Designing a nanobody against a thioredoxin-like domain

An arginine on a β-strand offers a positive charge at a site otherwise rich in hydrophobic side chains. It belongs to our target, a thioredoxin-like fold domain-containing protein from a hydrothermal vent metagenome. Our binder is a nanobody of 126 residues. All the structures and binding outcomes here come from computation, and none has been measured.

Target sequence: MRVNIQLILGKQTTQSQATQNIWQSTCDDMALSLQVASTENEDGQLLVETLALRTLPALVVDSRVIAVGHPDKISATKILQSLKEKN

Starting binder sequence: QVQLQESGGGLVQAGGSLRLSCAASGNILGIKNAGWYRQAPGKERELVASITANGSTNYADSVKGRFTISRDNAKNTVYLQMNSLKPEDTAVYYCAADVLVRQPGFYVLTSEYDYWGQGTQVTVSS

Folding the sequences together gives this model.
Amino acid sequence: MRVNIQLILGKQTTQSQATQNIWQSTCDDMALSLQVASTENEDGQLLVETLALRTLPALVVDSRVIAVGHPDKISATKILQSLKEKN
Amino acid sequence: QVQLQESGGGLVQAGGSLRLSCAASGNILGIKNAGWYRQAPGKERELVASITANGSTNYADSVKGRFTISRDNAKNTVYLQMNSLKPEDTAVYYCAADVLVRQPGFYVLTSEYDYWGQGTQVTVSS
Repeated sequence: MRVNIQLILGKQTTQSQATQNIWQSTCDDMALSLQVASTENEDGQLLVETLALRTLPALVVDSRVIAVGHPDKISATKILQSLKEKN
Repeated sequence: QVQLQESGGGLVQAGGSLRLSCAASGNILGIKNAGWYRQAPGKERELVASITANGSTNYADSVKGRFTISRDNAKNTVYLQMNSLKPEDTAVYYCAADVLVRQPGFYVLTSEYDYWGQGTQVTVSS
């Protein structure tokens, strides 16, 4: 199964880096590819506008916002596993 | 708890109009994808209209040009404007939506269209 998983970050902070590391690690564990963008550049700004994102960081799967904020590793794993099981 | 509440149904003569509302409440950040479905007696529930979080819409062929789905994100509300109503539009109308639900430190999307309202009756007389 091929899915488009994107993490859109706001301002770079220690917390946003920790959240990126959690989502990346979770995707790696599940052999999933993660694309990362930040509102500090045009690609991230365009994604926020196109997807109507109001709160960041946001995890987006196939153009749908799945999670917002800063989940821990256990929560991130459950979120992505739930999506695979539904499909 | 997350709840969806439909309103705006009723009895209307053919050619008339109704506006349905679906308000979401609870510990949520907002409605993402949403849709209106209808079910007439003895028939299967069918999709009438859908709207994505970014405003893209889709309509059943039977309602194109007559019905308009819209949303007000500040009110966590989705609308269905129904114009030029026909007797075959008679049905119970249901709202369904994905919502972002509060968790400690984050919000997470519920399963796609797992939250449904109780329905509102629309009756179109000839």

Numbering runs sequentially along each chain, with no antibody scheme. At the start, the binder's CDR3 loop lies along the target's strand. Binder residues Gly105, Tyr107 and Leu109 form backbone hydrogen bonds with target residues His70, Val68 and Ile66 respectively, while binder Asp98 pairs with that arginine, Arg64.

Every substitution is in the binder. Each design is built on, and compared with, the reference, meaning the best design so far.

Problem 1. Predicted gain, loss or no change from A53S+Y107S+S111A?

Solution. Loss. No reliable pose emerges, so we can read only the old contacts. Ala53 in CDR2 grazes target Ala52, while in CDR3 Tyr107 bonds to the backbone of target Val68 and Ser111 to target Lys86. Alanine lacks the hydroxyl for that last bond, and serine at 107 may support the strand less well than tyrosine. We cannot divide the blame, and the starting design remains the reference.

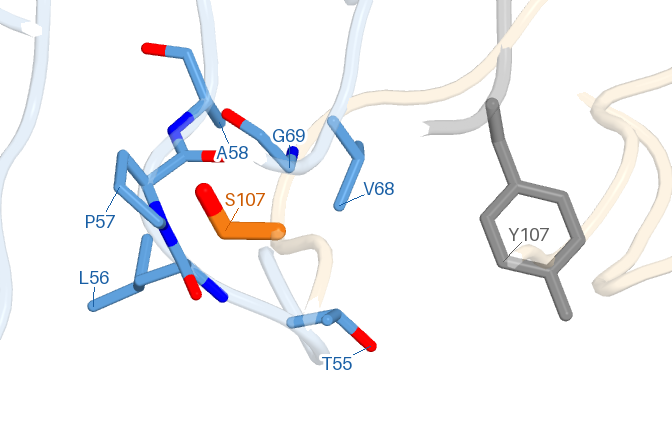
Y107S laid onto the earlier pose near target Thr55, Val68 and Gly69, with the old side chain gray, the new one orange and target residues blue. Throughout, dashed lines are the polar contacts of just the one model drawn; only those that persist from model to model count as bonds in the text.

Problem 2. Could you tell me whether S111Y improves predicted affinity?

Solution. No, predicted affinity drops, and we keep the serine. Its hydrogen bond to target Lys86 gives way to an uncertain pose. Tyrosine also has a hydroxyl, but carries it on a large ring, probably too far out to stand in for serine's.

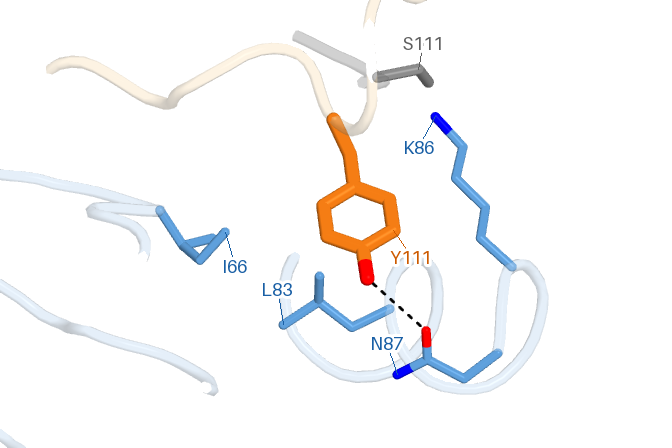
S111Y beside target Ile66, Leu83 and Lys86.

Problem 3. How does the K32E variant compare with the reference in modelled affinity?

Solution. It far outperforms the reference and takes its place. Position 32, in CDR1, rests against target Val65 with either side chain, so that contact does not explain the gain. Charge may: the site includes target Arg54 and Arg64, which should repel lysine and attract glutamate.

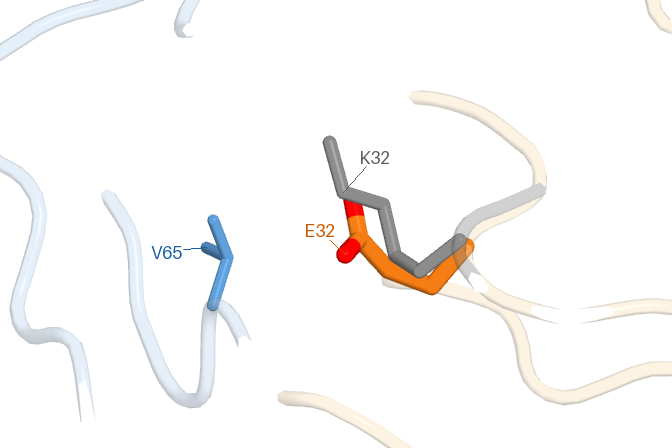
K32E beside target Val65.

Problem 4. Is the L109Y variant predicted to be a tighter or a looser binder?

Solution. Much looser, so Leu109 stays. This CDR3 leucine both lies against target Ile66 and hydrogen-bonds to its backbone. With tyrosine, the model cannot place the binder reliably. Perhaps the long ring does not fit where the two backbones draw together.

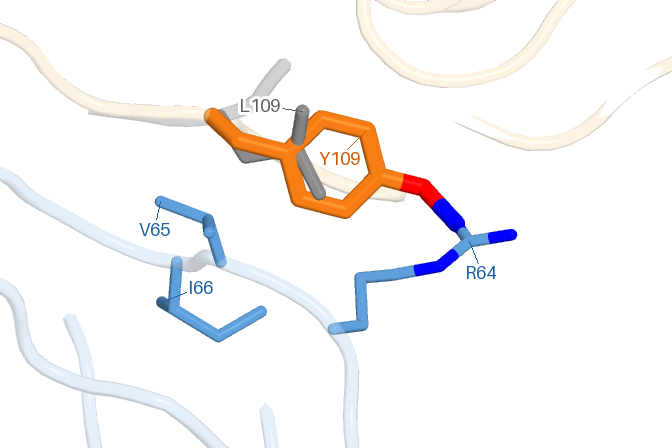
L109Y beside target Arg64, Val65 and Ile66.

Problem 5. Assume V108P is introduced. Is binding predicted to drop?

Solution. Yes, steeply, and the substitution is discarded. Val108 touches Ile79 on a target helix, whereas the proline variant has no dependable pose. Position 108 sits between two binder residues that bond to the target's backbone, and proline's ring plausibly distorts this stretch.

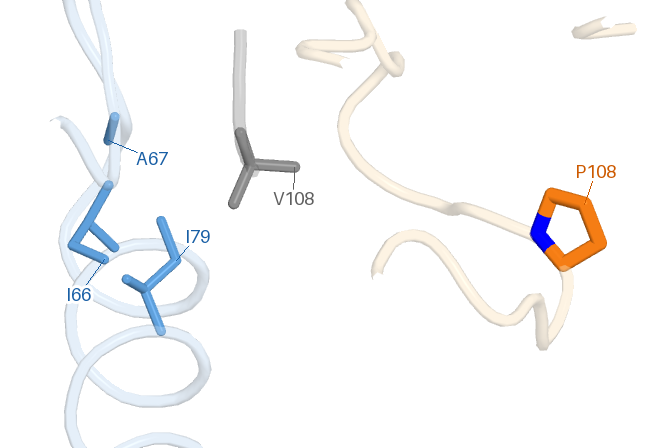
V108P laid onto the earlier pose near target Ile66, Ala67 and Ile79.

Problem 6. Gain, loss or no change in predicted binding from L29Y+N54S+V108I?

Solution. Loss, and the reference holds. In CDR1, Tyr29 keeps leucine's contact with target Val68, leans on target Arg54 and adds hydrogen bonds to Arg54 and Thr55. In CDR2, Ser54 brushes only target Thr50, where asparagine also brushes Leu51 and Ala52. Ile108 meets target Ile79 as valine does. These contacts do not explain the loss, and they warn us against judging a design by its hydrogen bonds.

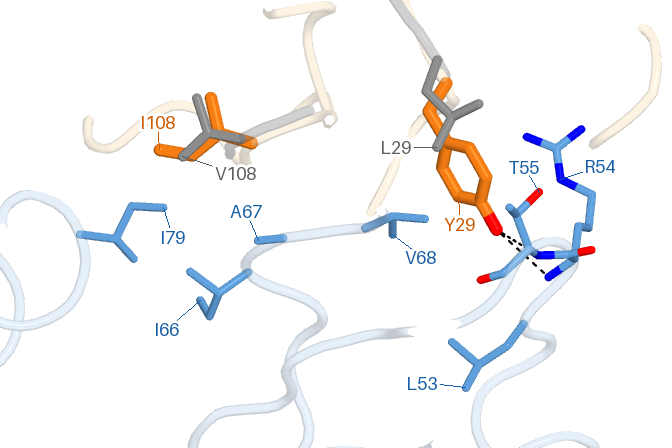
L29Y and V108I among target Arg54, Thr55, Val68 and Ile79.

Problem 7. Would you say that E32V improves computed affinity?

Solution. No, computed affinity falls, and Glu32 is retained. Valine gives up the contact with target Val65 and only skims target Arg64. It is shorter than glutamate and uncharged. Since the long but positive lysine also fares worse here, the negative charge probably matters, and reach may help too.

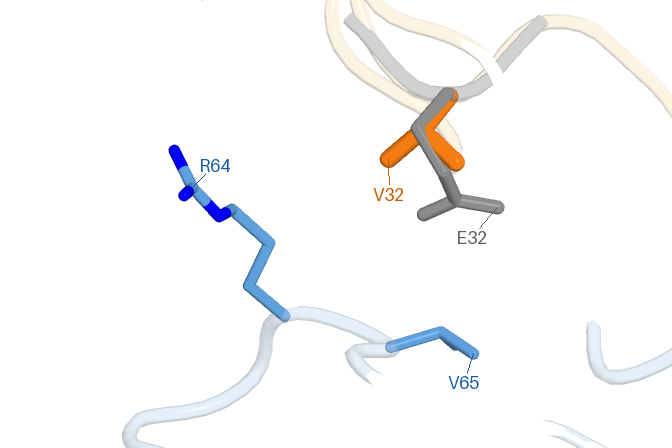
E32V beside target Arg64 and Val65.

Problem 8. Where does the V108L variant stand against the reference in predicted affinity?

Solution. It outperforms it and becomes the new reference. Leucine meets target Ile79 just as valine does, and elsewhere binder Leu29 gains contact with target Thr55. The extra carbon probably fills the hydrophobic space by the helix more completely. Isoleucine is the same size, but comes with other substitutions in design 6, so we cannot compare the two directly.

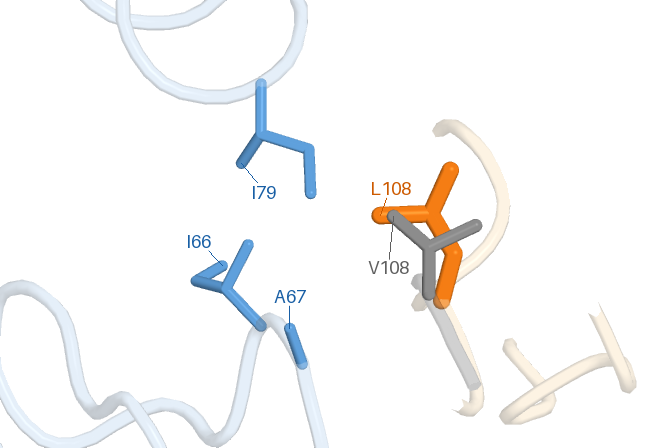
V108L beside target Ile66, Ala67 and Ile79.

Problem 9. Tighter or looser: what is predicted for D98N+L109H?

Solution. Far looser, and neither is kept. Asp98 in CDR3 forms a salt bridge with target Arg64, while neutral Asn98 finds no lasting partner. His109 preserves the backbone bond and contact with target Ile66 and also touches Val65. Around target Arg54, binder Ile31 gains a hydrogen bond and Glu32 a salt bridge, while framework Asn73 loses contact. The missing Asp98 bridge is a natural suspect, but a polar histidine among hydrophobic side chains could also be costly.

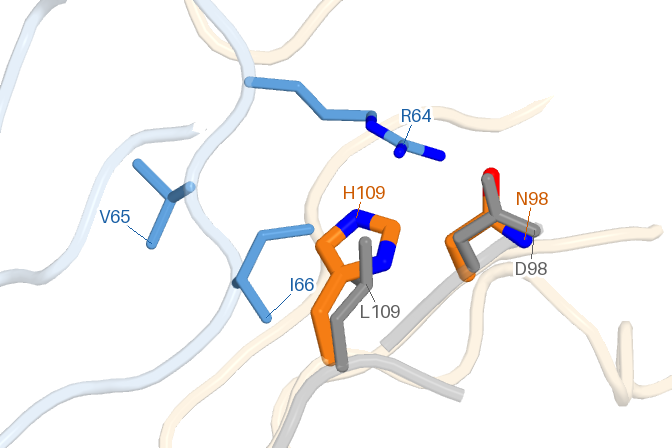
L109H and D98N beside target Arg64, Val65 and Ile66.

Problem 10. Suppose we introduce L100V+G105S. Is binding predicted to drop?

Solution. Yes, sharply, leaving the reference unchanged. In CDR3, Leu100 rests on target Val65 and Gly105 bonds to the backbone of target His70. The variant yields no trustworthy pose. Valine may be too short, or serine may resist a backbone shape that glycine allows; this design cannot tell us which.

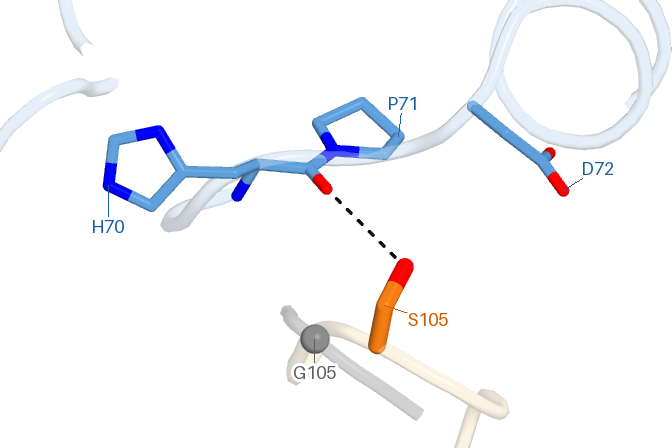
G105S beside target His70, Pro71 and Asp72.

Problem 11. Is the computed result of L29W+N33Y a gain, a loss or no change?

Solution. A large loss, so we set both aside. Trp29 retains leucine's contacts with target Arg54, Thr55 and Val68, adding side-chain contact with Arg54 and a hydrogen bond to Thr55. Tyr33 in CDR1, like asparagine, only grazes target Arg64, and binder Glu32 gains a bond to the backbone of target Val65. Nothing here accounts for the loss. Both designs with an aromatic at 29 fall short, though neither tests it alone.

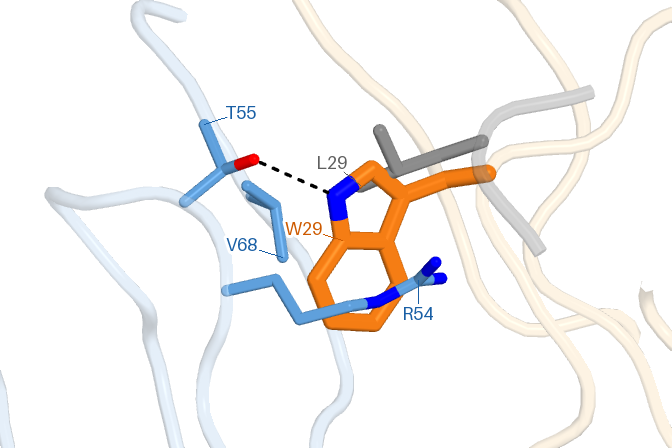
L29W beside target Arg54, Thr55 and Val68.

Problem 12. Can you tell me whether G30K+N54G+L108G improves modelled affinity?

Solution. No, it is predicted to plunge, and the reference stands. With no reliable new pose, consider the old one. Gly30 in CDR1 skims target Arg54, binder Asn54 brushes the target from Thr50 to Ala52, and Leu108 lies on target Ile79. Lysine would bring like charges together, and glycine at 108 removes a hydrophobic side chain. Either could hurt, as could the added flexibility in CDR2.

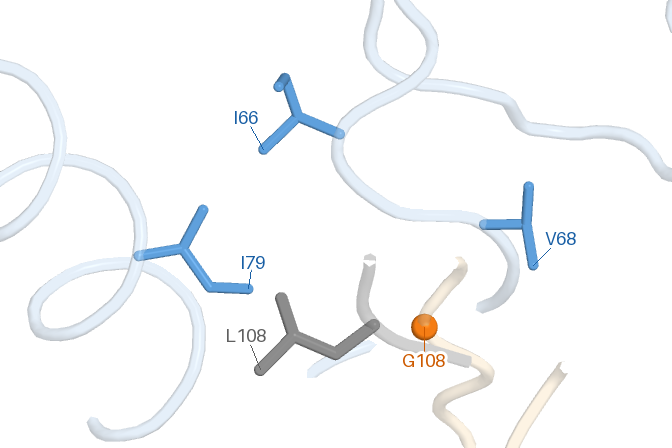
L108G beside target Ile66, Val68 and Ile79.

Problem 13. How does Y107N+L109V compare with the reference in expected affinity?

Solution. It falls far short and is not carried forward. Tyr107 and Leu109 bond to the backbones of target Val68 and Ile66, and the variant's pose is uncertain. In principle the new residues can make the same bonds. We infer that side chains help hold this strand in place, without knowing which of the two matters more.

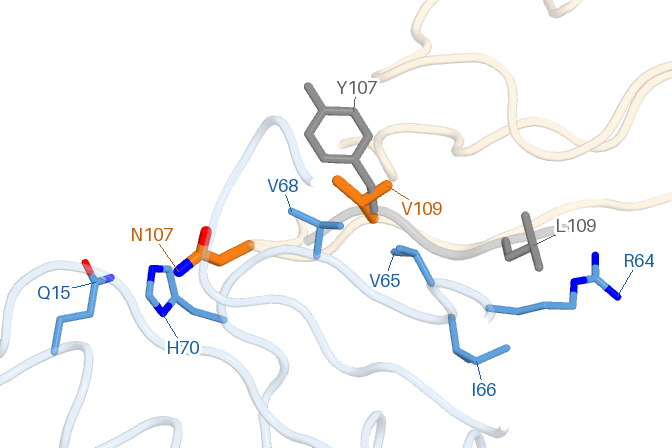
Y107N and L109V laid onto the earlier pose near target Val65, Ile66, Val68 and His70.

Problem 14. Does G30Y+N54T give a tighter or a looser binder in the model?

Solution. Tighter, and this becomes the reference. Tyr30 lies against target Arg54, which glycine hardly reaches. Binder Thr54 settles on target Leu51, replacing asparagine's glancing contacts. An aromatic ring suits arginine's flat, charged group, and threonine's methyl suits leucine. Both are plausible contributors, and neither is tested alone.

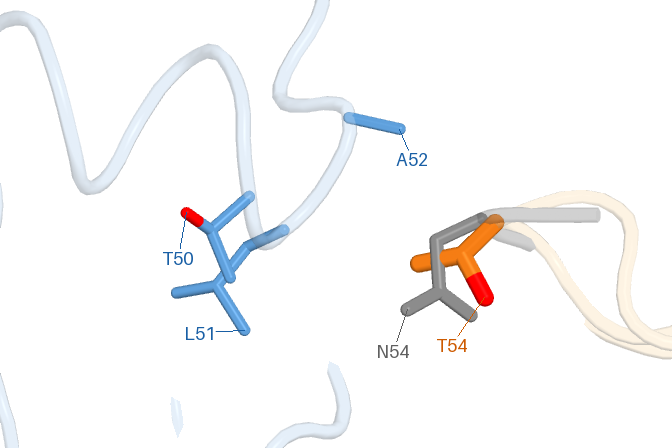
N54T beside target Thr50, Leu51 and Ala52.

Problem 15. Assume N33D+A53G+E112D is introduced. Is binding predicted to drop?

Solution. No, it is predicted to rise, and we carry all three forward. Asp33 forms a salt bridge with target Arg64, which asparagine merely grazes. Binder Glu32 trades its own bridge with Arg64 for one with target Arg54 and bonds to the backbone of target Val65. Binder Ile31 gains a backbone bond to that same Arg54, while Leu108 loses contact with target Ile66. Gly53 lightly touches target Leu51 as well as Ala52, and position 112 in CDR3 has no steady partner before or after. Supplying both arginines with acidic partners is an attractive explanation, but remains an inference.

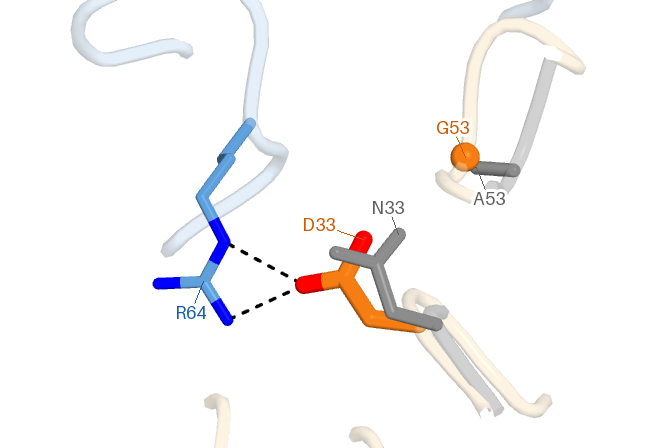
N33D and A53G with target Arg64.

Problem 16. Predicted gain, loss or no change from L108P?

Solution. A heavy loss, so leucine stays. Its firm contact with target Ile79 gives way to faint touches on target Ile66, Ala67 and Ile79, although binder Tyr107 now leans on target Val68. As in design 5, proline probably offers too little hydrophobic reach and constrains the backbone.

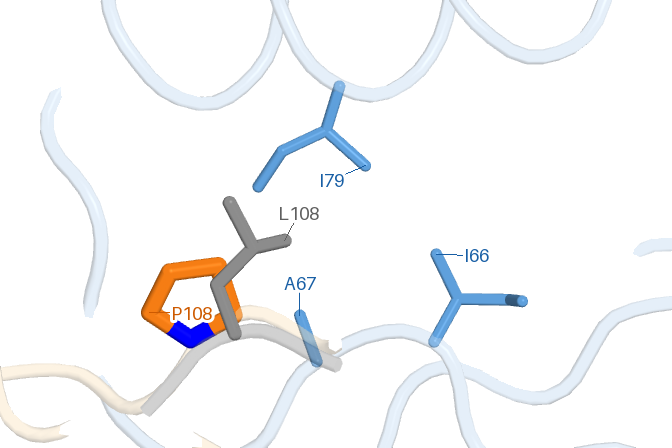
L108P beside target Ile66, Ala67 and Ile79.

The best design overall is design 15, carrying G30Y+K32E+N33D+A53G+N54T+V108L+E112D. It is predicted to bind far better than the start, with a confidently modelled interface.

Final binder sequence: QVQLQESGGGLVQAGGSLRLSCAASGNILYIEDAGWYRQAPGKERELVASITGTGSTNYADSVKGRFTISRDNAKNTVYLQMNSLKPEDTAVYYCAADVLVRQPGFYLLTSDYDYWGQGTQVTVSS

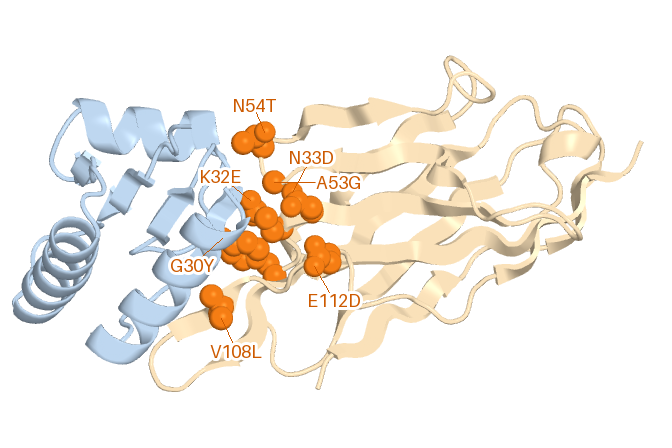
The whole final complex, with the target pale blue, the binder pale orange and side chains that differ from the start as orange spheres.

What, then, does this target want? The predictions favor a CDR3 whose Gly105, Tyr107 and Leu109 pair with the backbone of target His70, Val68 and Ile66. Hydrophobic side chains surround that pairing: Leu100 on target Val65, Leu109 on Ile66, Leu108 on Ile79, and Phe106, never varied here, across target Gly69 to Pro71, Ser75 and Ile79.

They also favor acidic partners for the target's arginines, with Glu32 facing Arg54 and Asp33 and Asp98 facing Arg64. Tyr30 against target Arg54 and Thr54 against target Leu51 belong to the favored design, though their support comes only as a pair.

The predictions argue against lysine or valine at binder position 32, proline at 108, and tyrosine at 109 or 111. Less certainly, since these come in combinations, they discourage aromatics at 29, loss of the charge at 98, and smaller side chains at 100 and from 107 to 109.